Client: What surface of the target does this antibody Fv cover?

Consultant: The target is a TfoX N-terminal domain-containing protein from Eubacteriales. The Fv covers several strands, their connecting loops and part of a helix, a surface where aromatic and sulfur-containing side chains lie among charged ones. All structures and binding effects here are computed, not measured, and may be mistaken.

Client: Here is the target sequence: MGYPEDGVVQTWLDALQGLNVRVKKMFGCYCLYCDNQPVGWLHEGVLSLREVGLTYLPDHLKRPSPGDSIQEIPIPLDDCHCLWLPQAVQDTADRRKEQGKGPHERKSRG

And here is the starting Fv: VH: QVQLQESGPGLVKPSQTLSLTCSFSGFSLTDNRVLVGWIRQPSGKGLEWLAHIDSRDLKFYNPSLKSRLTISKDTSKNQVSLKITSVTAADTAVYFCARFLRAMFAADSWGQGTLVTVSS VL: DIQMTQSTSSLSASVGDRVTITCRASQSIDNMLNWYQQKPGKAVKLLIYWGNVLQSGVPSRFSGSGSGTDYTLTISSLQQEDFATYFCQQVSSTSLTFGQGTKLEIK

A model of the two together, with the target as the first chain:
């Protein structure tokens, strides 16, 4: 999948090749889907992944506090080849599917 | 705390240019995670998205209105402005400024709105 | 443009009721849908994004569901402060369109 004006987006997509991912271009960024769940977005070399409480992410990532209006984790391009990245994207999609069960069925992440 | 406030002329004559200013606080347009934009609502009717602007000065317009709209920003003053040229009675509405979250394109903070009436 | 239809313009209900508001897209939008609450004299409030994700600070009695073209907002036990107008918005395309709104009134 190519986006000719944004080779950095293709670098991220190549790093996630083993996953069922796609992007949709929206207002100068790309919404990233995994297993048809919106999991984050790509903009200017950064993958901003939805905060879903993953416990194994490296400490250098700037994670939001509970209650912040923006619940995403900016992942710099330098991390695109890290071994944890494909699992983080897949686990985010899996937890997104769990959230879709409705609020009375949604489980605590703690 | 995120706050946005619209300022506009109240009354505009047909064929003139409508100018609106949004002043906001609690965030900055140096942040690439947000956009600021405009939504309007004619009396008793639905909402219509007009335009967004982001930290890179990329501008996005409702295609049906694009020829009449100009959005701009002054990042140092935390202001975003909208101009609508050649107004008619159809442009009478409450105009809202809002912060949009880039990832979801969701307006997570709105101003209270300002009424603009185009009198014939 | 993707058209968003809220077929019910006005709905009457009582405190404690379970209320469902529907929104239909003219084509599939893959859960790229937001719900907003509007009250007179108050700023518009985001409730739900991505079809089913509750915005921070929104009470858990609100939930969203749906897929493809058909989406719902549910209030499980209606409170006095929930009487308002509710709008859906698609964000699947760059033309960002809203439903016409559903006004929830006290019975």
């Amino acid at each position: 999948m190519g986006y000719p004006e944004d080779g950095v987006v293709q670098t991220w997509l190549d790093a996630l090749q083993g996953l069922n991912v796609r992007v949709k271009k929206m207002f100068g960024c790309y919404c990233l889907y995994c297993d048809n769940q919106p999991v984050g977005w790509l903009h200017e070399g950064v993958l901003s992944l939805r905060e879903v409480g993953l416990t194994y992410l490296p400490d250098h990532l700037k994670r939001p506090s509970p209650g912040d209006s923006i619940q995403e984790i900016p992942i710099p391009l330098d991390d695109c080849h890290c071994l944890w990245l494909p699992q983080a994207v897949q686990d985010t999609a899996d937890r997104r599917k769990e959230q879709g069960k409705g609020p009375h069925e949604r489980k605590s992440r703690g | 705390q995120v706050q946005l406030q619209e300022s506009g002329p109240g009354l505009v004559k047909p064929s003139q240019t409508l100018s609106l200013t949004c002043s906001f606080s609690g965030f900055s347009l140096t942040d690439n995670r947000v956009l600021v934009g405009w939504i309007r609502q004619p009396s008793g009717k639905g909402l219509e998205w007009l335009a967004h602007i982001d930290s890179r000065d990329l501008k996005f317009y409702n295609p049906s209105l694009k020829s009449r709209l100009t959005i701009s920003k002054d990042t140092s003053k935390n202001q975003v402005s909208l101009k609508i040229t050649s107004v008619t009675a159809a442009d009478t509405a409450v105009y809202f400024c809002a912060r949009f979250l880039r990832a979801m394109f969701a307006a997570d903070s709105w101003g209270q709105g300002t009424l603009v009436t185009v009198s014939s | 443009d993707i058209q968003m239809t809220q077929s019910t313009s006005s709905l009457s209900a009582s405190v404690g009721d379970r209320v469902t508001i529907t929104c239909r897209a003219s084509q599939s939008i893959d859960n790229m849908l937001n719900w907003y609450q509007q009250k007179p004299g108050k700023a518009v409030k985001l409730l739900i994004y991505w079809g089913n994700v509750l915005q921070s600070g929104v009470p858990s009695r609100f939930s969203g569901s749906g897929s493809g073209t058909d989406y719902t907002l549910t209030i499980s036990s209606l409170q006095q402060e929930d009487f308002a107008t509710y709008f859906c918005q698609q964000v699947s395309s760059t033309s960002l369109t809203f439903g016409q709104g559903t006004k929830l009134e006290i019975k």

Consultant: Numbering is sequential along each chain, with no antibody scheme. Each round is compared with the baseline, the best design so far.

Client: Will heavy-chain Phe60 to Met let the binder engage the target more strongly?

Consultant: No, less strongly, the prediction says. This framework phenylalanine rests against target Phe27. Methionine yields no reliable model of the complex, so the loss of ring-to-ring packing is only a plausible cause.

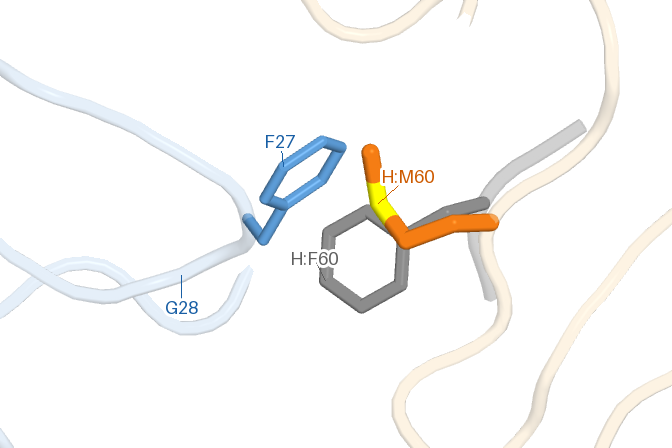
Heavy-chain Phe60 to Met, with the old side chain in gray, the new one in orange, and target Phe27 and Gly28 in blue. Dashes in these pictures mark polar contacts in a single prediction; some don't hold up in repeat predictions, and the text doesn't count them.

Client: Evaluate the effect of heavy-chain Phe60 to Ile on affinity.

Consultant: Predicted affinity decreases, and the binder's placement is again uncertain. Isoleucine is hydrophobic, but its short, branched shape may be a poor substitute for a flat ring beside target Phe27.

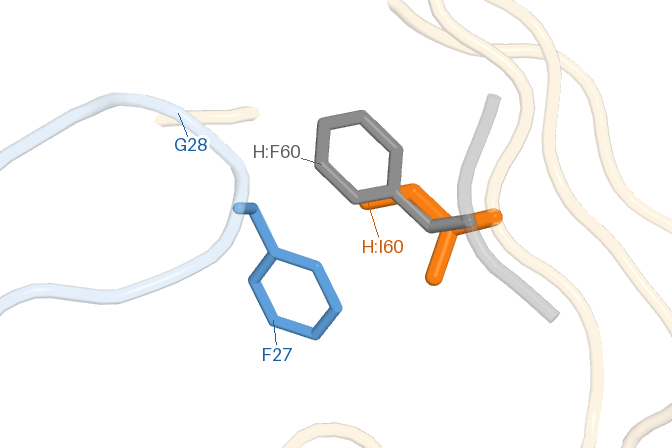
Heavy-chain Phe60 to Ile, with target Phe27 and Gly28.

Client: If I drop heavy-chain Phe60 to Leu from the panel, do I miss a better binder?

Consultant: No, drop it; predicted binding declines. Leucine gives no trustworthy structure either. Hydrophobicity alone seems insufficient opposite target Phe27, and the baseline keeps its phenylalanine.

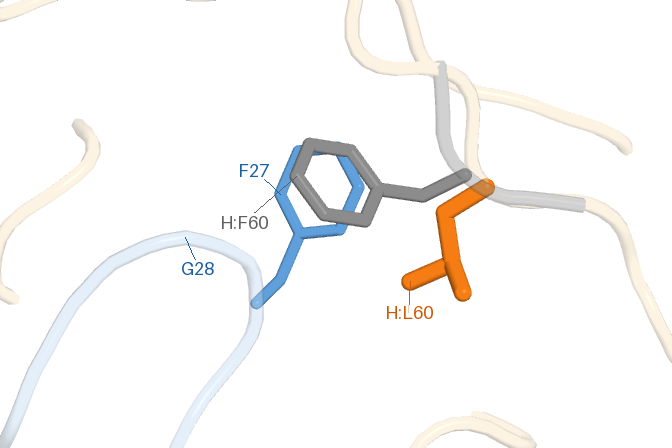
Heavy-chain Phe60 to Leu, with target Phe27 and Gly28.

Client: Will light-chain Asn31 to Leu strengthen binding?

Consultant: Yes, it is predicted to. The CDR-L1 asparagine has no consistent partner on the target, whereas leucine lies against target Pro38. Proline's nonpolar ring probably suits a hydrocarbon neighbour better than an amide. This mutation joins the baseline.

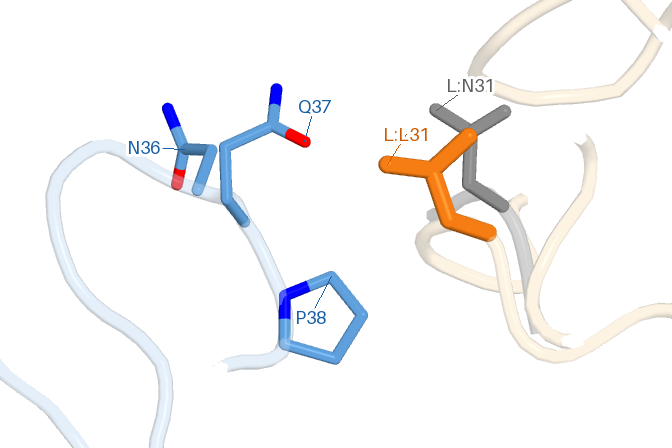
Light-chain Asn31 to Leu, with target Asn36, Gln37 and Pro38.

Client: What does light-chain Ser92 to Met do to affinity?

Consultant: Computed affinity falls. This CDR-L3 serine hydrogen-bonds to target Lys24 through both its backbone and its side chain. Methionine merely leans on the lysine, and giving up those polar bonds is the likely cost. Serine stays.

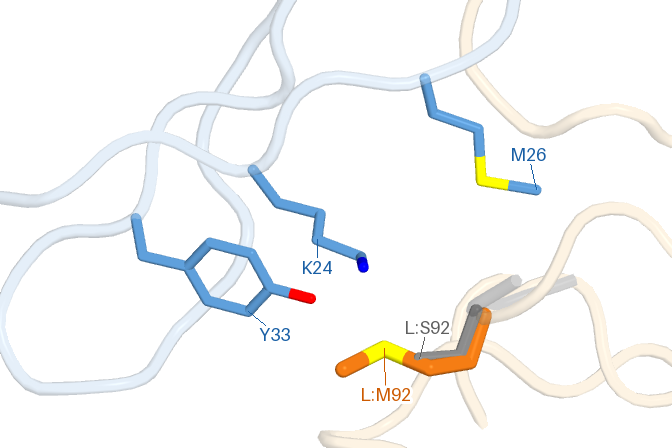
Light-chain Ser92 to Met, with target Lys24, Met26 and Tyr33.

Client: Would skipping light-chain Asn52 to Ser mean missing a better binder?

Consultant: No, it is expected to bind about the same. Either residue at this CDR-L2 position hydrogen-bonds to target Arg96, so serine appears to do the same job. Light-chain Val53 also gains contact with that arginine, to no evident benefit. The baseline stands.

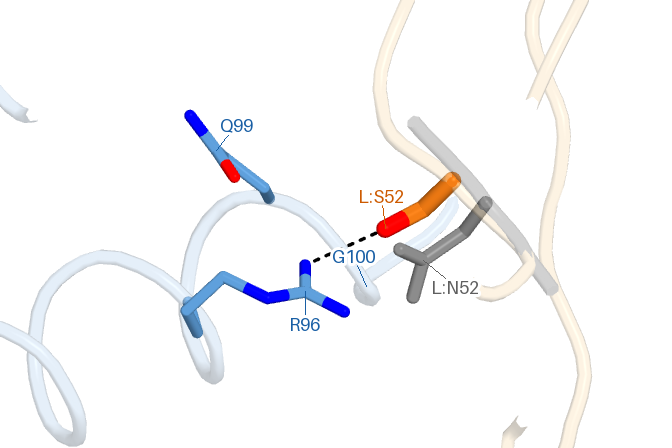
Light-chain Asn52 to Ser, with target Arg96, Gln99 and Gly100.

Client: Does light-chain Met32 to Leu make the binder hold on more tightly?

Consultant: No, about as tightly in the model. In CDR-L1, methionine touches target Met26, Cys31 and Tyr33, while leucine touches target Lys24 and Met26. The two similarly sized nonpolar side chains seem to trade contacts evenly, and methionine remains.

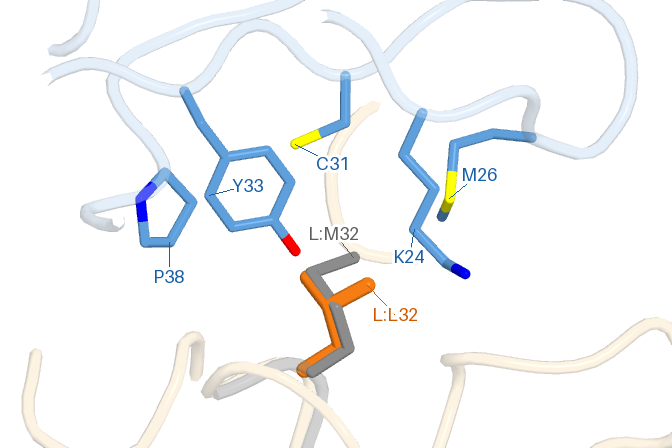
Light-chain Met32 to Leu, with target Lys24, Met26, Cys31 and Tyr33.

Client: How does light-chain Tyr49 to Arg affect affinity?

Consultant: It has no discernible predicted effect. The framework tyrosine lies against target Arg50 and hydrogen-bonds to it, whereas arginine puts two positive charges close together. Shifts elsewhere may compensate: heavy-chain Arg102 gains a hydrogen bond to target His43, although heavy-chain Arg99 loses its bond to target Ser69. Tyrosine is retained.

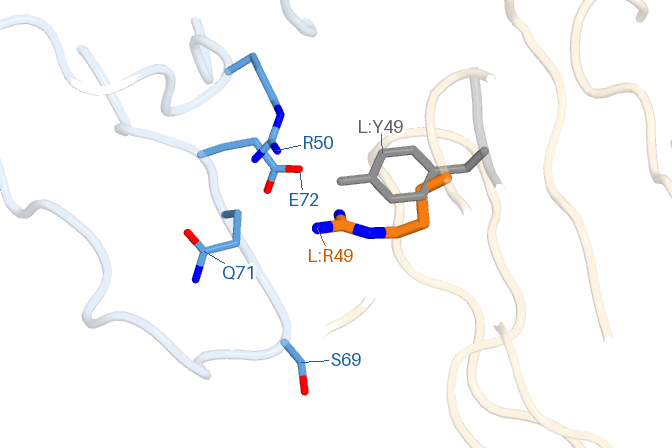
Light-chain Tyr49 to Arg, with target Arg50, Ser69 and Glu72.

Client: If I leave out light-chain Met32 to Trp, am I passing up a better binder?

Consultant: No, leave it out; modelled binding weakens. Tryptophan keeps contact with target Cys31 and Tyr33, hydrogen-bonds to that tyrosine and reaches target Pro38, but loses target Met26. Methionine and leucine both touch that residue, so its loss may matter, or the large ring may fit awkwardly.

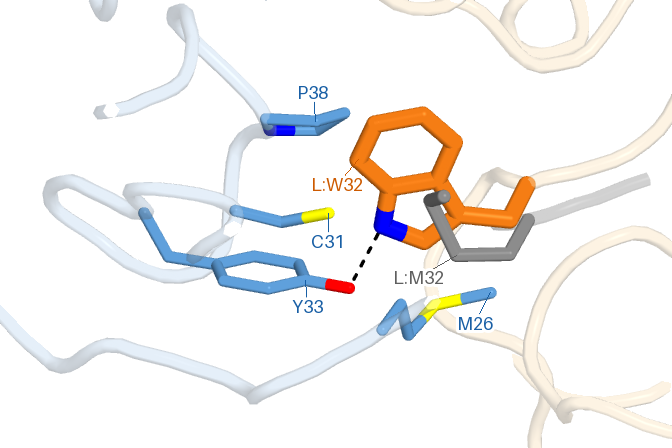
Light-chain Met32 to Trp, with target Met26, Cys31, Tyr33 and Pro38.

Client: Will light-chain Ser92 to Gln give stronger engagement?

Consultant: No, weaker engagement is predicted. Glutamine preserves the backbone hydrogen bond to target Lys24, but its side chain only rests against the lysine. As with methionine, a longer residue seems unable to replace the bond from serine's short hydroxyl, so serine stays.

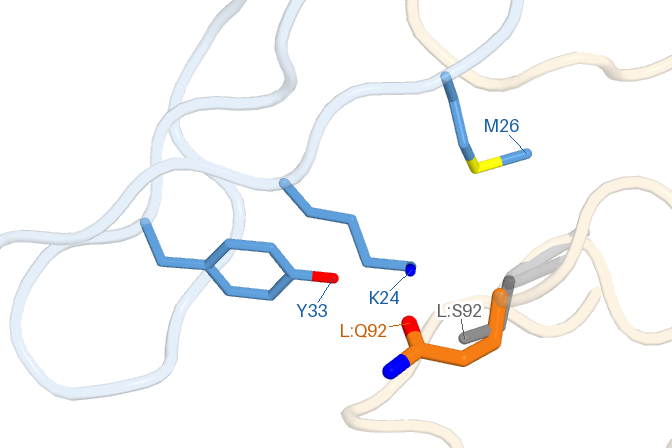
Light-chain Ser92 to Gln, with target Lys24, Met26 and Tyr33.

Client: Evaluate heavy-chain Arg33 to Ser for its effect on affinity.

Consultant: Computed affinity is about the same. The CDR-H1 arginine lies along target Ile70, which serine only grazes. Other heavy-chain contacts with target Trp41, Glu44 and Ser69 also disappear, so the contacts don't explain the tolerance. The baseline keeps arginine.

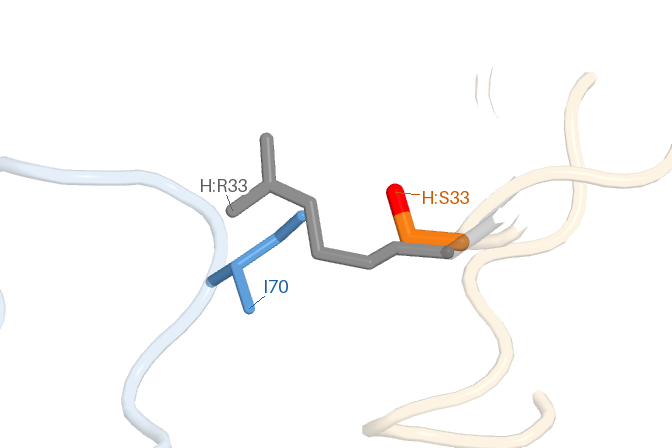
Heavy-chain Arg33 to Ser, with target Ile70.

Client: Would dropping heavy-chain Ala103 to Ser cost me a better binder?

Consultant: No, predicted binding is much the same. Both residues touch target Trp41 from CDR-H3, and serine adds a hydrogen bond to target Glu72. That bond may only repay the cost of stripping water from the two polar groups. Alanine remains.

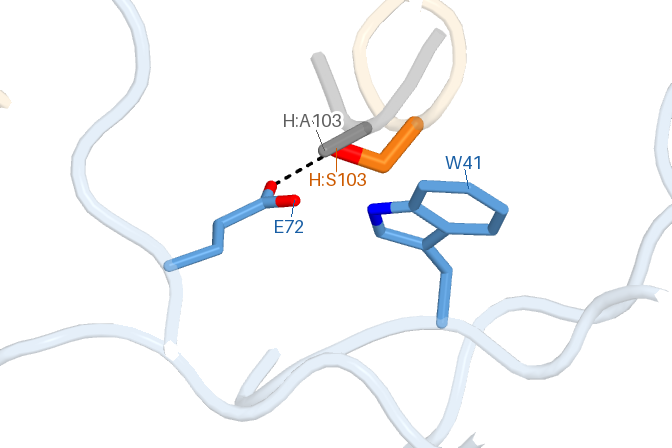
Heavy-chain Ala103 to Ser, with target Trp41 and Glu72.

Client: Will heavy-chain Asn32 to Val let the Fv engage more strongly?

Consultant: Yes, more strongly, by prediction. Both residues sit against target His43 from CDR-H1, but compact, nonpolar valine may fit the ring better. Farther away, light-chain Met32 picks up target Pro38 and light-chain Asn52 picks up target Gln99, while light-chain Trp50 loses target Val39. Valine is carried forward.

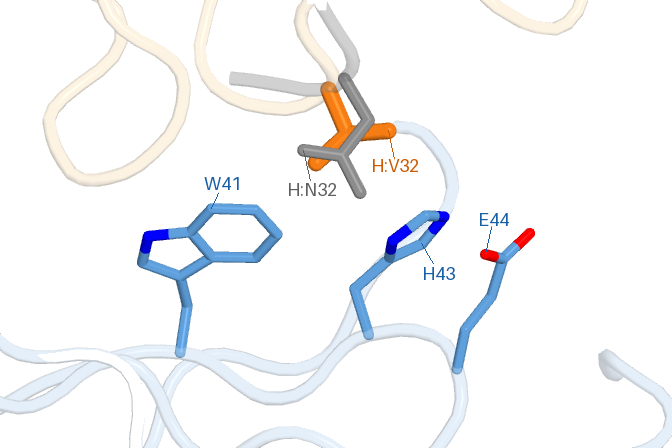
Heavy-chain Asn32 to Val, with target Trp41, His43 and Glu44.

Client: On this baseline, what does light-chain Asn52 to Ser do to affinity?

Consultant: No discernible change is predicted. This time serine keeps contact with target Gly100 but loses target Gln99 and the hydrogen bond to target Arg96, suggesting that the bond contributes little. Asparagine stays.

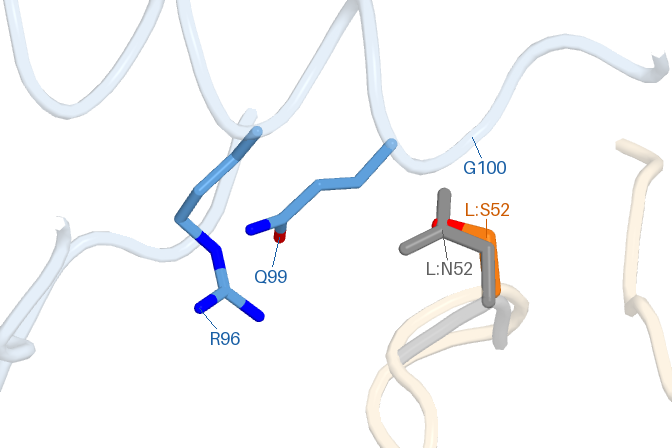
Light-chain Asn52 to Ser, with target Arg96, Gln99 and Gly100.

Client: If heavy-chain Arg102 to Lys comes off the panel, do I lose a better binder?

Consultant: No, expect similar binding. The CDR-H3 arginine hydrogen-bonds to the backbone of target Phe27 and touches target Cys29 and Trp41. Lysine keeps only the tryptophan contact, so perhaps a long, positive side chain beside that ring is enough. The baseline is unchanged.

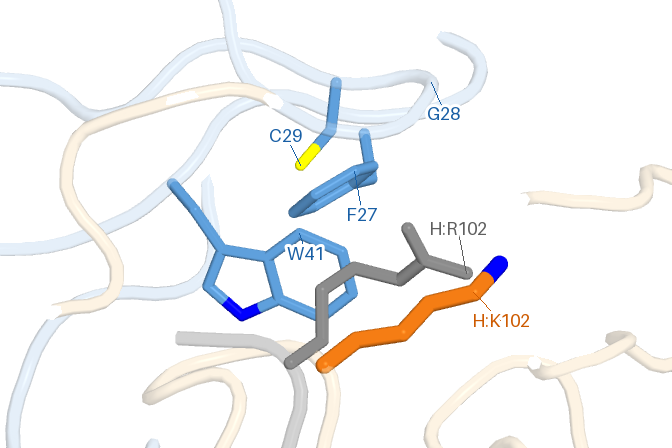
Heavy-chain Arg102 to Lys, with target Phe27, Cys29 and Trp41.

Client: Does heavy-chain Val32 to Leu tighten the interaction?

Consultant: No, it loosens it in the model. Leucine still meets target His43, while light-chain Met32 loses touch with target Met26. Since valine outranks both asparagine and leucine, its short, branched shape probably matters as well as its hydrophobicity. Valine remains.

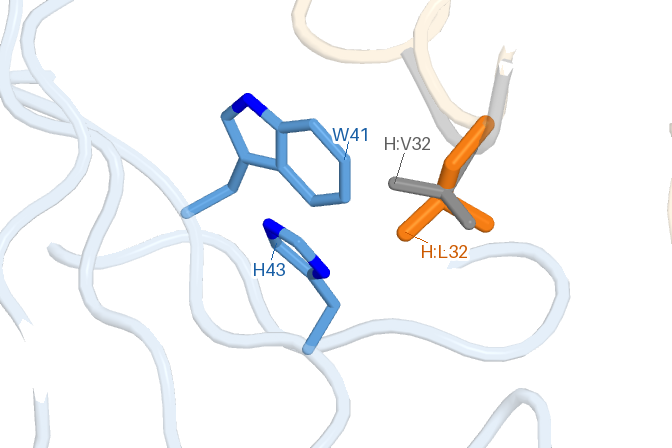
Heavy-chain Val32 to Leu, with target Trp41 and His43.

Client: What is the effect of heavy-chain Ala107 to Leu on affinity?

Consultant: Predicted affinity increases greatly, and leucine enters the baseline. Neither residue at this CDR-H3 position makes a lasting contact with the target, but its neighbours' contacts change. Heavy-chain Phe100 gains target Phe27, and heavy-chain Phe105 leaves that ring and gains target Cys31. Light-chain Asp30 adds a salt bridge to target Lys24, while heavy-chain His52 and Ala103 lose target Phe27 and Trp41, respectively. The larger side chain may act indirectly, by reshaping or bracing the loop.

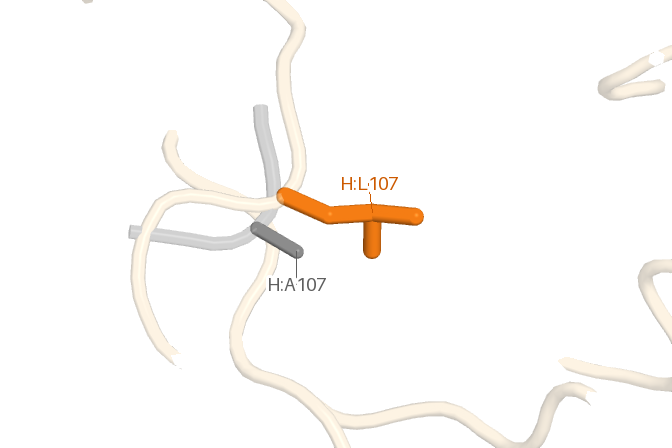
Heavy-chain Ala107 to Leu, with no target residue near enough to be drawn.

Client: Would omitting light-chain Asp30 to Glu mean missing a better binder?

Consultant: No, it is predicted to bind about the same. Both acids form salt bridges from CDR-L1 to target Arg22 and Lys24, and both touch target Tyr33 and make a backbone hydrogen bond to it. The flexible basic side chains probably accommodate the extra length. Aspartate stays.

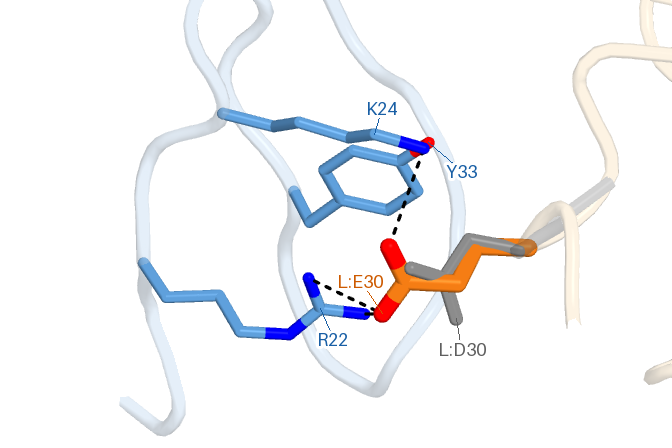
Light-chain Asp30 to Glu, with target Arg22, Lys24 and Tyr33.

Client: Which design comes out best overall?

Consultant: The one combining light-chain Asn31 to Leu, heavy-chain Asn32 to Val and heavy-chain Ala107 to Leu. It is predicted to bind far better than the start, and its interface is modelled with confidence.

Its sequence is: VH: QVQLQESGPGLVKPSQTLSLTCSFSGFSLTDVRVLVGWIRQPSGKGLEWLAHIDSRDLKFYNPSLKSRLTISKDTSKNQVSLKITSVTAADTAVYFCARFLRAMFALDSWGQGTLVTVSS VL: DIQMTQSTSSLSASVGDRVTITCRASQSIDLMLNWYQQKPGKAVKLLIYWGNVLQSGVPSRFSGSGSGTDYTLTISSLQQEDFATYFCQQVSSTSLTFGQGTKLEIK

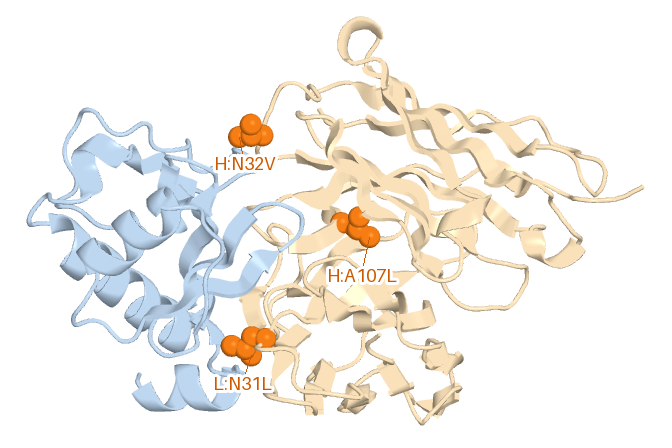
The whole final complex, with the target in pale blue, the binder in pale orange and the side chains that differ from the start as orange spheres.

Client: So what does this target want from a binder?

Consultant: The predictions favor an aromatic, nonpolar setting for target Phe27, supplied by heavy-chain Trp49, Phe60 and Phe100 and light-chain Val91 and Leu96. Beside it, heavy-chain Phe105 covers target Met26, Cys29, Cys31 and Trp41. Of these binder positions, only heavy-chain 60 is varied, and it appears to need its ring.

They also favor leucine at light-chain 31 against target Pro38, compact valine at heavy-chain 32 against target His43, and methionine or leucine at light-chain 32 against target Met26. Leucine at heavy-chain 107 brings the largest predicted gain despite having no steady contact of its own. For polar interactions, they favor either acid at light-chain 30, facing target Arg22 and Lys24, and a small serine at light-chain 92, although its bonds to that lysine are not seen in the final model.

They argue against methionine, isoleucine or leucine at heavy-chain 60, leucine at heavy-chain 32, tryptophan at light-chain 32, and longer side chains such as methionine or glutamine at light-chain 92. Overall, the predictions reward nonpolar side chains of well-matched size more than added hydrogen bonds.